# Designing a minibinder for ribosomal protein bS16

The target is bacterial small ribosomal subunit protein bS16: MVAMRLARQGTNKRAFFRIVVAEKSFPRNGRTIENVGTYDPLKTDAQVVLKMDRVKFWLEKGAQPTLGVKNLLRKYLK

Starting binder: MTERERLLEELALAEDDLEDFGMLVDTYRELHRRALAGELTEEDSGPNPVPYDPARPARKLQFNIDSYNMVFAKIEELKRKLAQ

All structures and effects described here are a model's predictions, plausible but unverified by experiment.

## 1. Could R34K weaken the interaction with the target?

Yes, it likely does, so it is dropped. In the binder's first helix, lysine keeps arginine's hydrogen bond to the backbone of target K13. Elsewhere, binder R56 loses its bond to the backbone of target P41, though the connection is unclear.

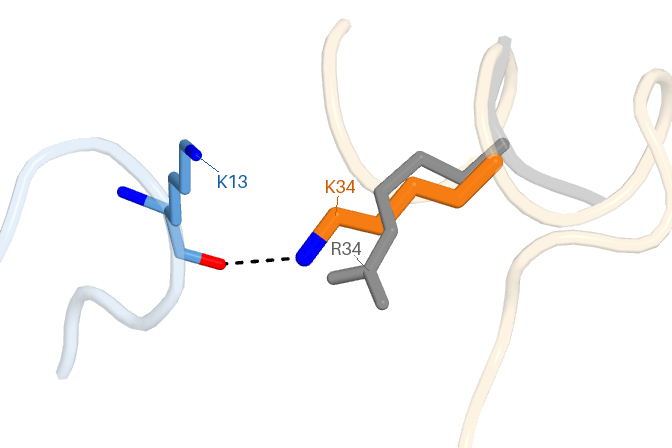
R34K beside target K13, with the old side chain gray, the new one orange and target residues blue. These views use one predicted model apiece and draw its polar contacts as dashes; the text counts only contacts that most of the models share.

## 2. How do E9T and T27I affect binding strength?

Predicted binding decreases, and neither is kept. Both first-helix mutations add contact: T9 rests against target M1, and I27 reaches target A15 as well as F17 and P41. However, binder A12 and D20 lose hydrogen bonds to target K24 and L6, which may outweigh the extra packing.

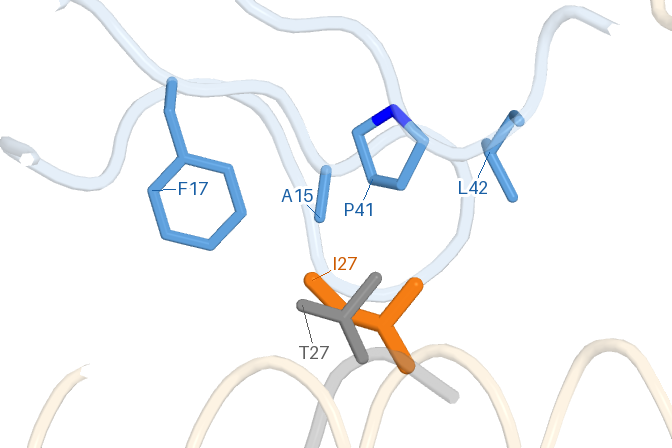
T27I with target A15, F17, P41 and L42.

## 3. Might the R56N and F63Y variant bind more poorly?

No, binding should be similar, and the starting design stays. In the binder's second helix, N56 gives up the hydrogen bond to target P41, while the hydroxyl of Y63 makes one to target N71. The two may offset each other.

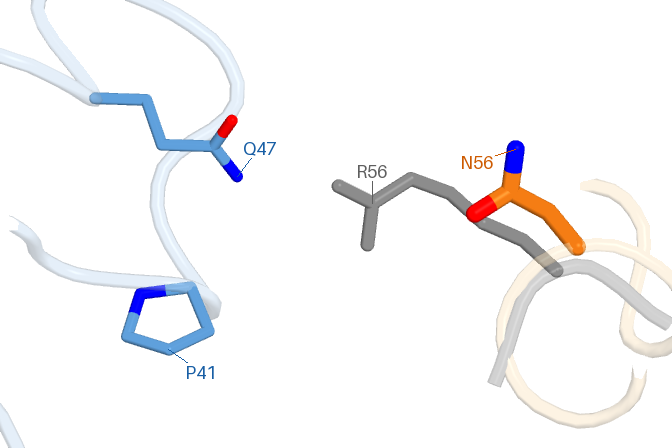
R56N with target P41 and Q47.

## 4. Could D17R, F21W and D44F weaken the interaction?

Yes, likely by a wide margin, and all are discarded. Binder D17 had hydrogen-bonded to the backbone of target L67, F21 lay against target L67 and G68, and loop residue D44 grazed target L42. The variant has no reliable placement, so its contacts cannot show which mutation is responsible.

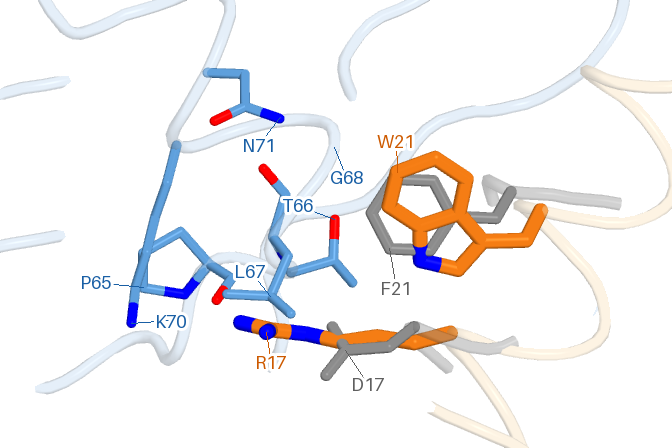
D17R and F21W overlaid on the earlier design's pose, near target T66, L67 and G68.

## 5. What impact do E9N and S45N have on binding?

Predicted binding increases, making this the best design so far. Binder N9 only brushes target M1, as glutamate did, while loop residue N45 newly skims target L42, K43 and T44. Binder L40 and T27 gain packing on target L42 and A15, although R56 loses its hydrogen bond. A better-seated loop may help, but neither mutation can be credited alone.

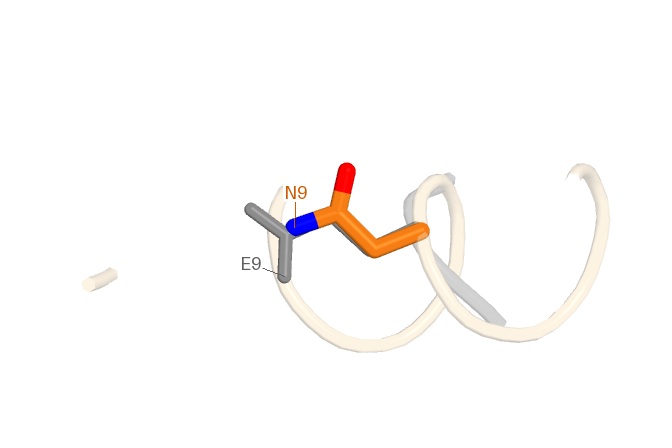
E9N, with no target residue near enough to draw.

## 6. Might the D17L variant bind more poorly?

Yes, far poorer binding is expected, so aspartate stays. Binder D17 sat against target T66 and L67 and hydrogen-bonded to the L67 backbone; with leucine, no dependable pose emerges. Leucine is similar in size but cannot accept a hydrogen bond, suggesting that this spot needs a polar partner.

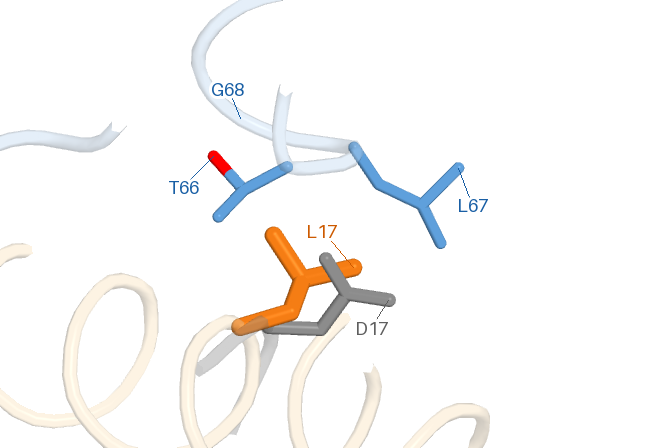
D17L overlaid on the earlier design's pose, beside target T66, L67 and G68.

## 7. Could T41H weaken the interaction?

Unlikely; it should strengthen it, and this becomes the best design so far. Neither threonine nor histidine at this binder loop position touches the target consistently, so contacts do not explain the gain.

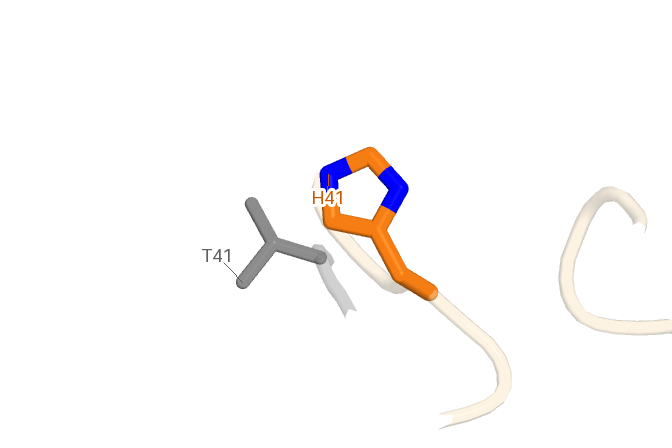
T41H, with no target residue within drawing range.

## 8. How do A12E, D16K and Y52P affect binding?

Predicted binding falls sharply, and none is kept. Binder E12 packs against target K24, but K16 trades salt bridges with target K24 and R28 for a positive charge near target R5. In the loop, P52 loses tyrosine's contact with target L42. Charge repulsion and lost packing could both contribute.

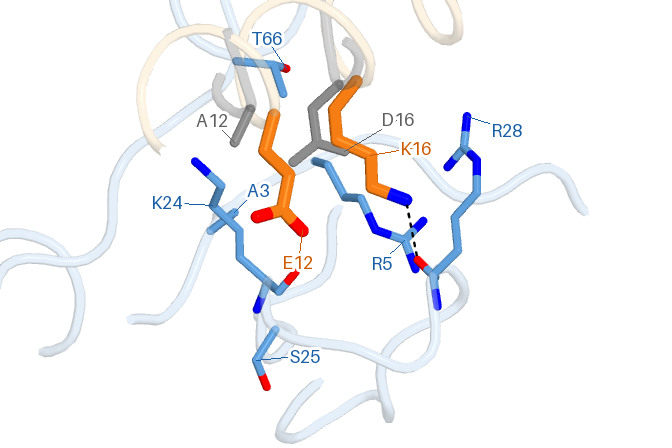
D16K and A12E with target residues including R5, K24 and R28.

## 9. Might the N9R variant bind more poorly?

No, binding should be similar, and N9 stays. Binder N9 has no consistent target contact by now, and arginine only grazes target M1 and Q64. Binder D16 and E19 gain salt bridges without a clear benefit. Position 9 appears peripheral.

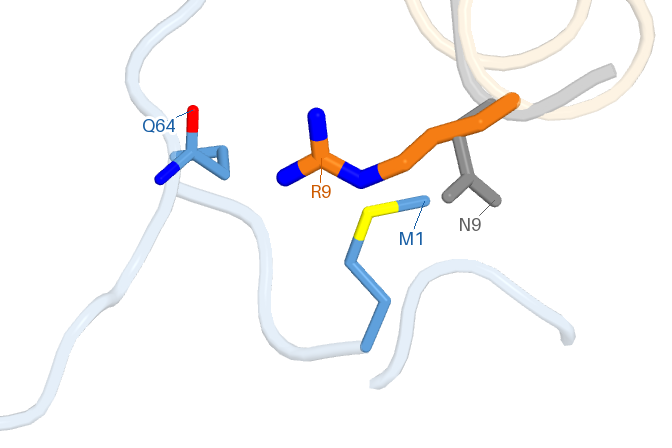
N9R with target M1 and Q64.

## 10. Could L40A and E42Y weaken the interaction?

Yes, they likely do, and both are dropped. In the binder's loop, alanine loses leucine's contact with target L42, while binder Y42 gains one with target T44. The new packing may not make up for uncovering a hydrophobic target side chain.

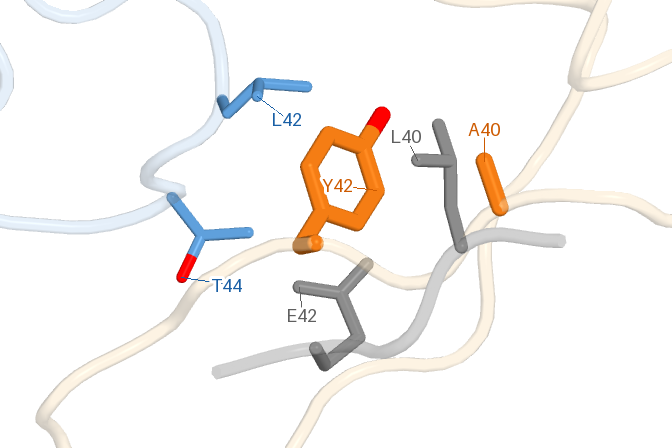
E42Y and L40A with target L42 and T44.

## 11. What impact do D20Q and L40R have on binding?

Predicted binding decreases greatly, so neither is carried forward. Binder Q20 retains a hydrogen bond to target T66 but loses aspartate's bond to the target L6 backbone and its salt bridge with target R28. Binder R40 leaves target L42, and binder M23, L24 and T27 lose packing. A short acid probably suits position 20, though L40R may share the blame.

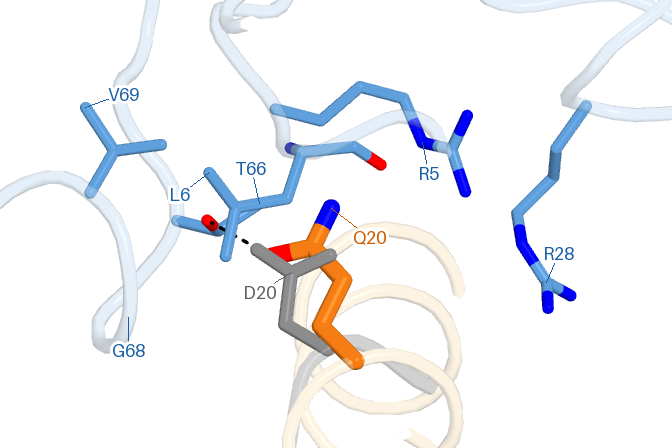
D20Q with target residues including L6, R28 and T66.

## 12. Might the Y52V and R56V variant bind more poorly?

Yes, poorer binding is expected, and the variant is set aside. Binder Y52 and R56 had rested on target L42 and T44, respectively. Neither valine maintains contact, probably because it is too short to reach this target loop.

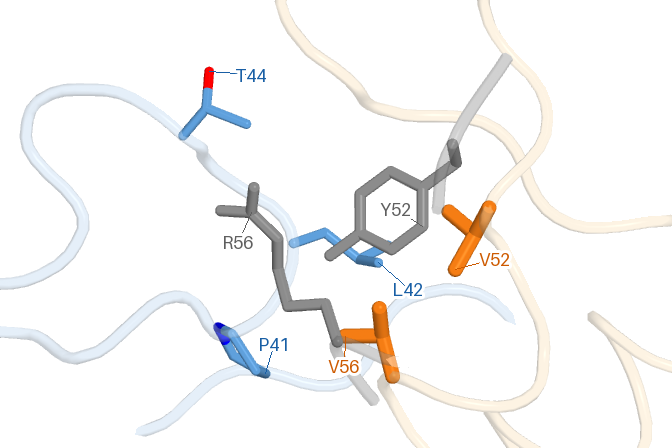
R56V and Y52V with target P41, L42 and T44.

## 13. Could D17E weaken the interaction?

Unlikely; it should stay similar, and the best design so far is unchanged. Binder E17 preserves the packing on target T66 and L67 and the hydrogen bond to the L67 backbone, although binder D16 and D20 each lose a salt bridge. Set against the leucine result, this suggests that the carboxylate matters more than its exact reach.

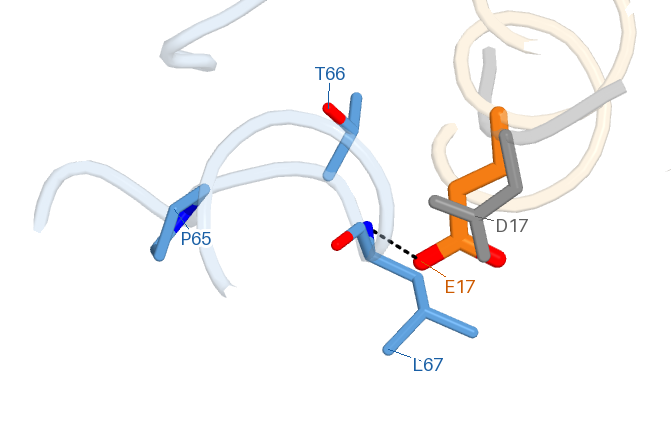
D17E with target P65, T66 and L67.

## 14. How does F21M affect binding strength?

Predicted binding decreases, so phenylalanine stays. Binder M21 still touches target L67 but no longer covers target G68. Glycine leaves the backbone exposed, and a flat ring probably fits that surface better than a flexible chain.

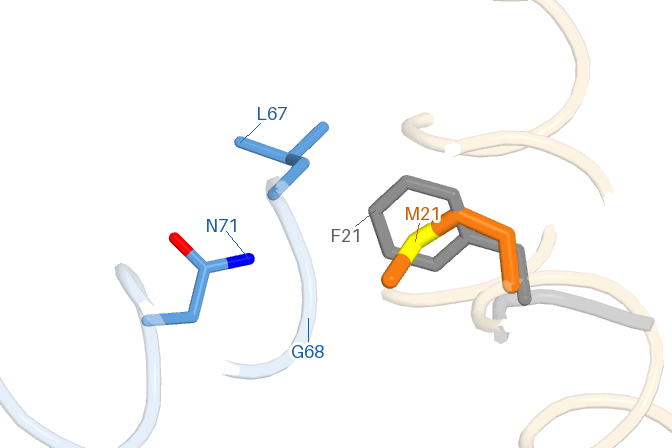
F21M with target L67, G68 and N71.

## 15. Might the L24F, L31V and R56N variant bind more poorly?

Yes, much poorer binding is expected, and all three are dropped. Binder F24 meets the same target residues as leucine: L6, F17 and Y39. Binder V31 keeps target L42 but loses P41, and N56 only skims target T44. Binder D20 also loses its bond to the target L6 backbone. The larger ring may displace the helix, but its effect is not isolated.

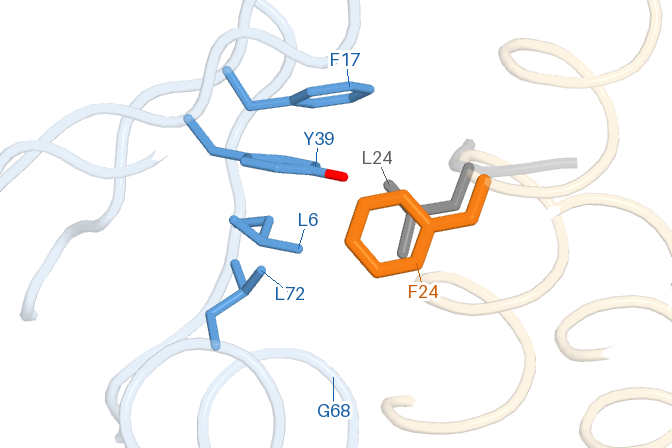
L24F with target residues including L6, F17 and Y39.

## 16. Could E30V weaken the interaction?

Unlikely; it should stay similar, and E30 is retained. This first-helix glutamate lies against target K13, whereas valine just brushes target N12 and K13. That contact seems to contribute little.

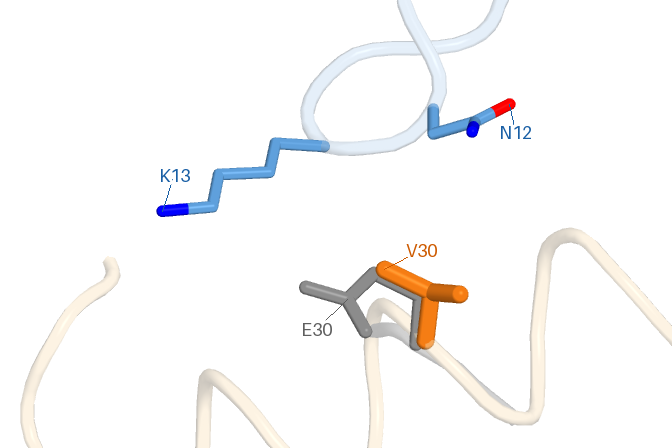
E30V with target N12 and K13.

## 17. What impact do D17E, Y28F and P57F have on binding?

Predicted binding increases, giving a new best design so far. Binder E17 keeps its bond to the target L67 backbone. Binder F28 loses the hydrogen bond to target Y39 but still packs on P41, while F57, in the second helix, lightly touches target P41 and L42. Binder L13 and V50 gain contact with target T66 and T44. Since D17E alone changed little, the gain may involve one or both phenylalanines near this hydrophobic patch.

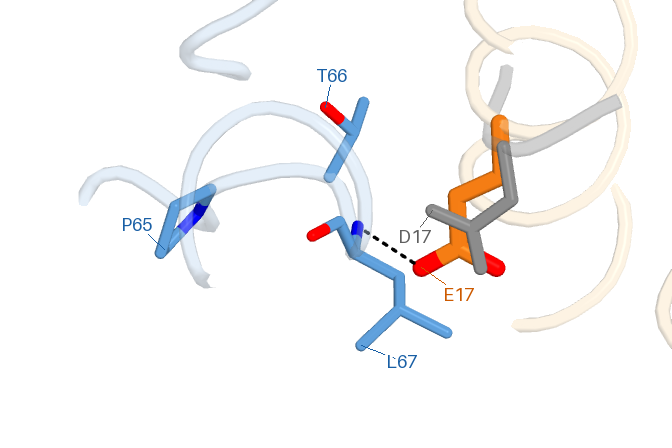
D17E beside target P65, T66 and L67.

## 18. Might the N45G variant bind more poorly?

No, binding should be similar, and N45 stays. Glycine gives up light contacts with target L42, K43 and T44, while binder Y52 gains a hydrogen bond to the target L42 backbone. The asparagine side chain appears dispensable here.

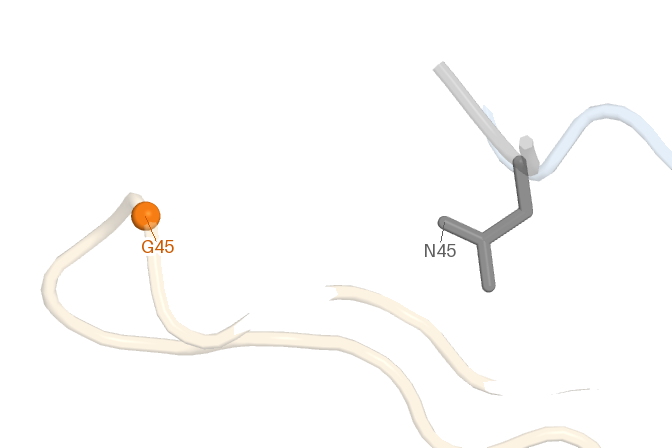
N45G with the old binder overlaid on the new pose and no target residue near enough to draw.

## What does this target want from a binder?

Design 17 is the best overall, carrying E9N, D17E, Y28F, T41H, S45N and P57F. It has a confidently modelled interface and is predicted to bind far better than the starting design.

Final binder: MTERERLLNELALAEDELEDFGMLVDTFRELHRRALAGELHEEDNGPNPVPYDPARFARKLQFNIDSYNMVFAKIEELKRKLAQ

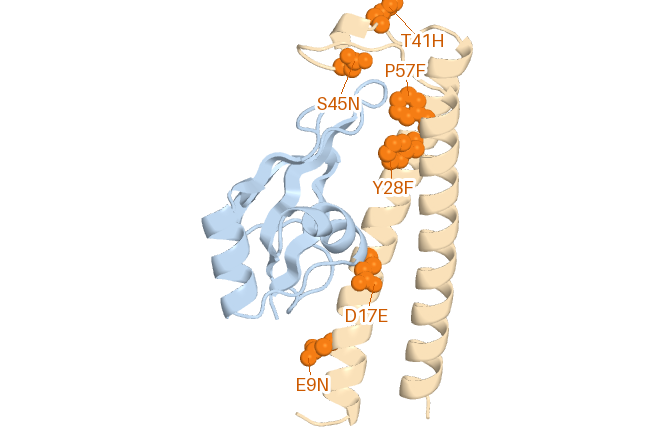
The final complex, with the target pale blue, the binder pale orange and side chains that differ from the start as orange spheres.

The predictions favor a first helix with two acidic anchors: aspartate or glutamate at 17 for the backbone of target L67, and aspartate at 20 for target T66 and the L6 backbone. Beside them, binder F21 covers target L67 and G68, while M23 and L24 supply nonpolar packing around target L6 and F17. Further along, arginine is preferred to lysine at binder position 34.

Target P41 and L42 appear to want sizeable hydrophobic partners, such as binder F28, L31 and Y52. Binder positions 9, 30 and 45 look more tolerant.

The predictions argue against losing the acid at 17 or the ring at 21. Less certainly, because these mutations came in groups, they disfavor a positive charge at 16, a neutral side chain at 20, extra bulk at 24, and small side chains at 40 or 52.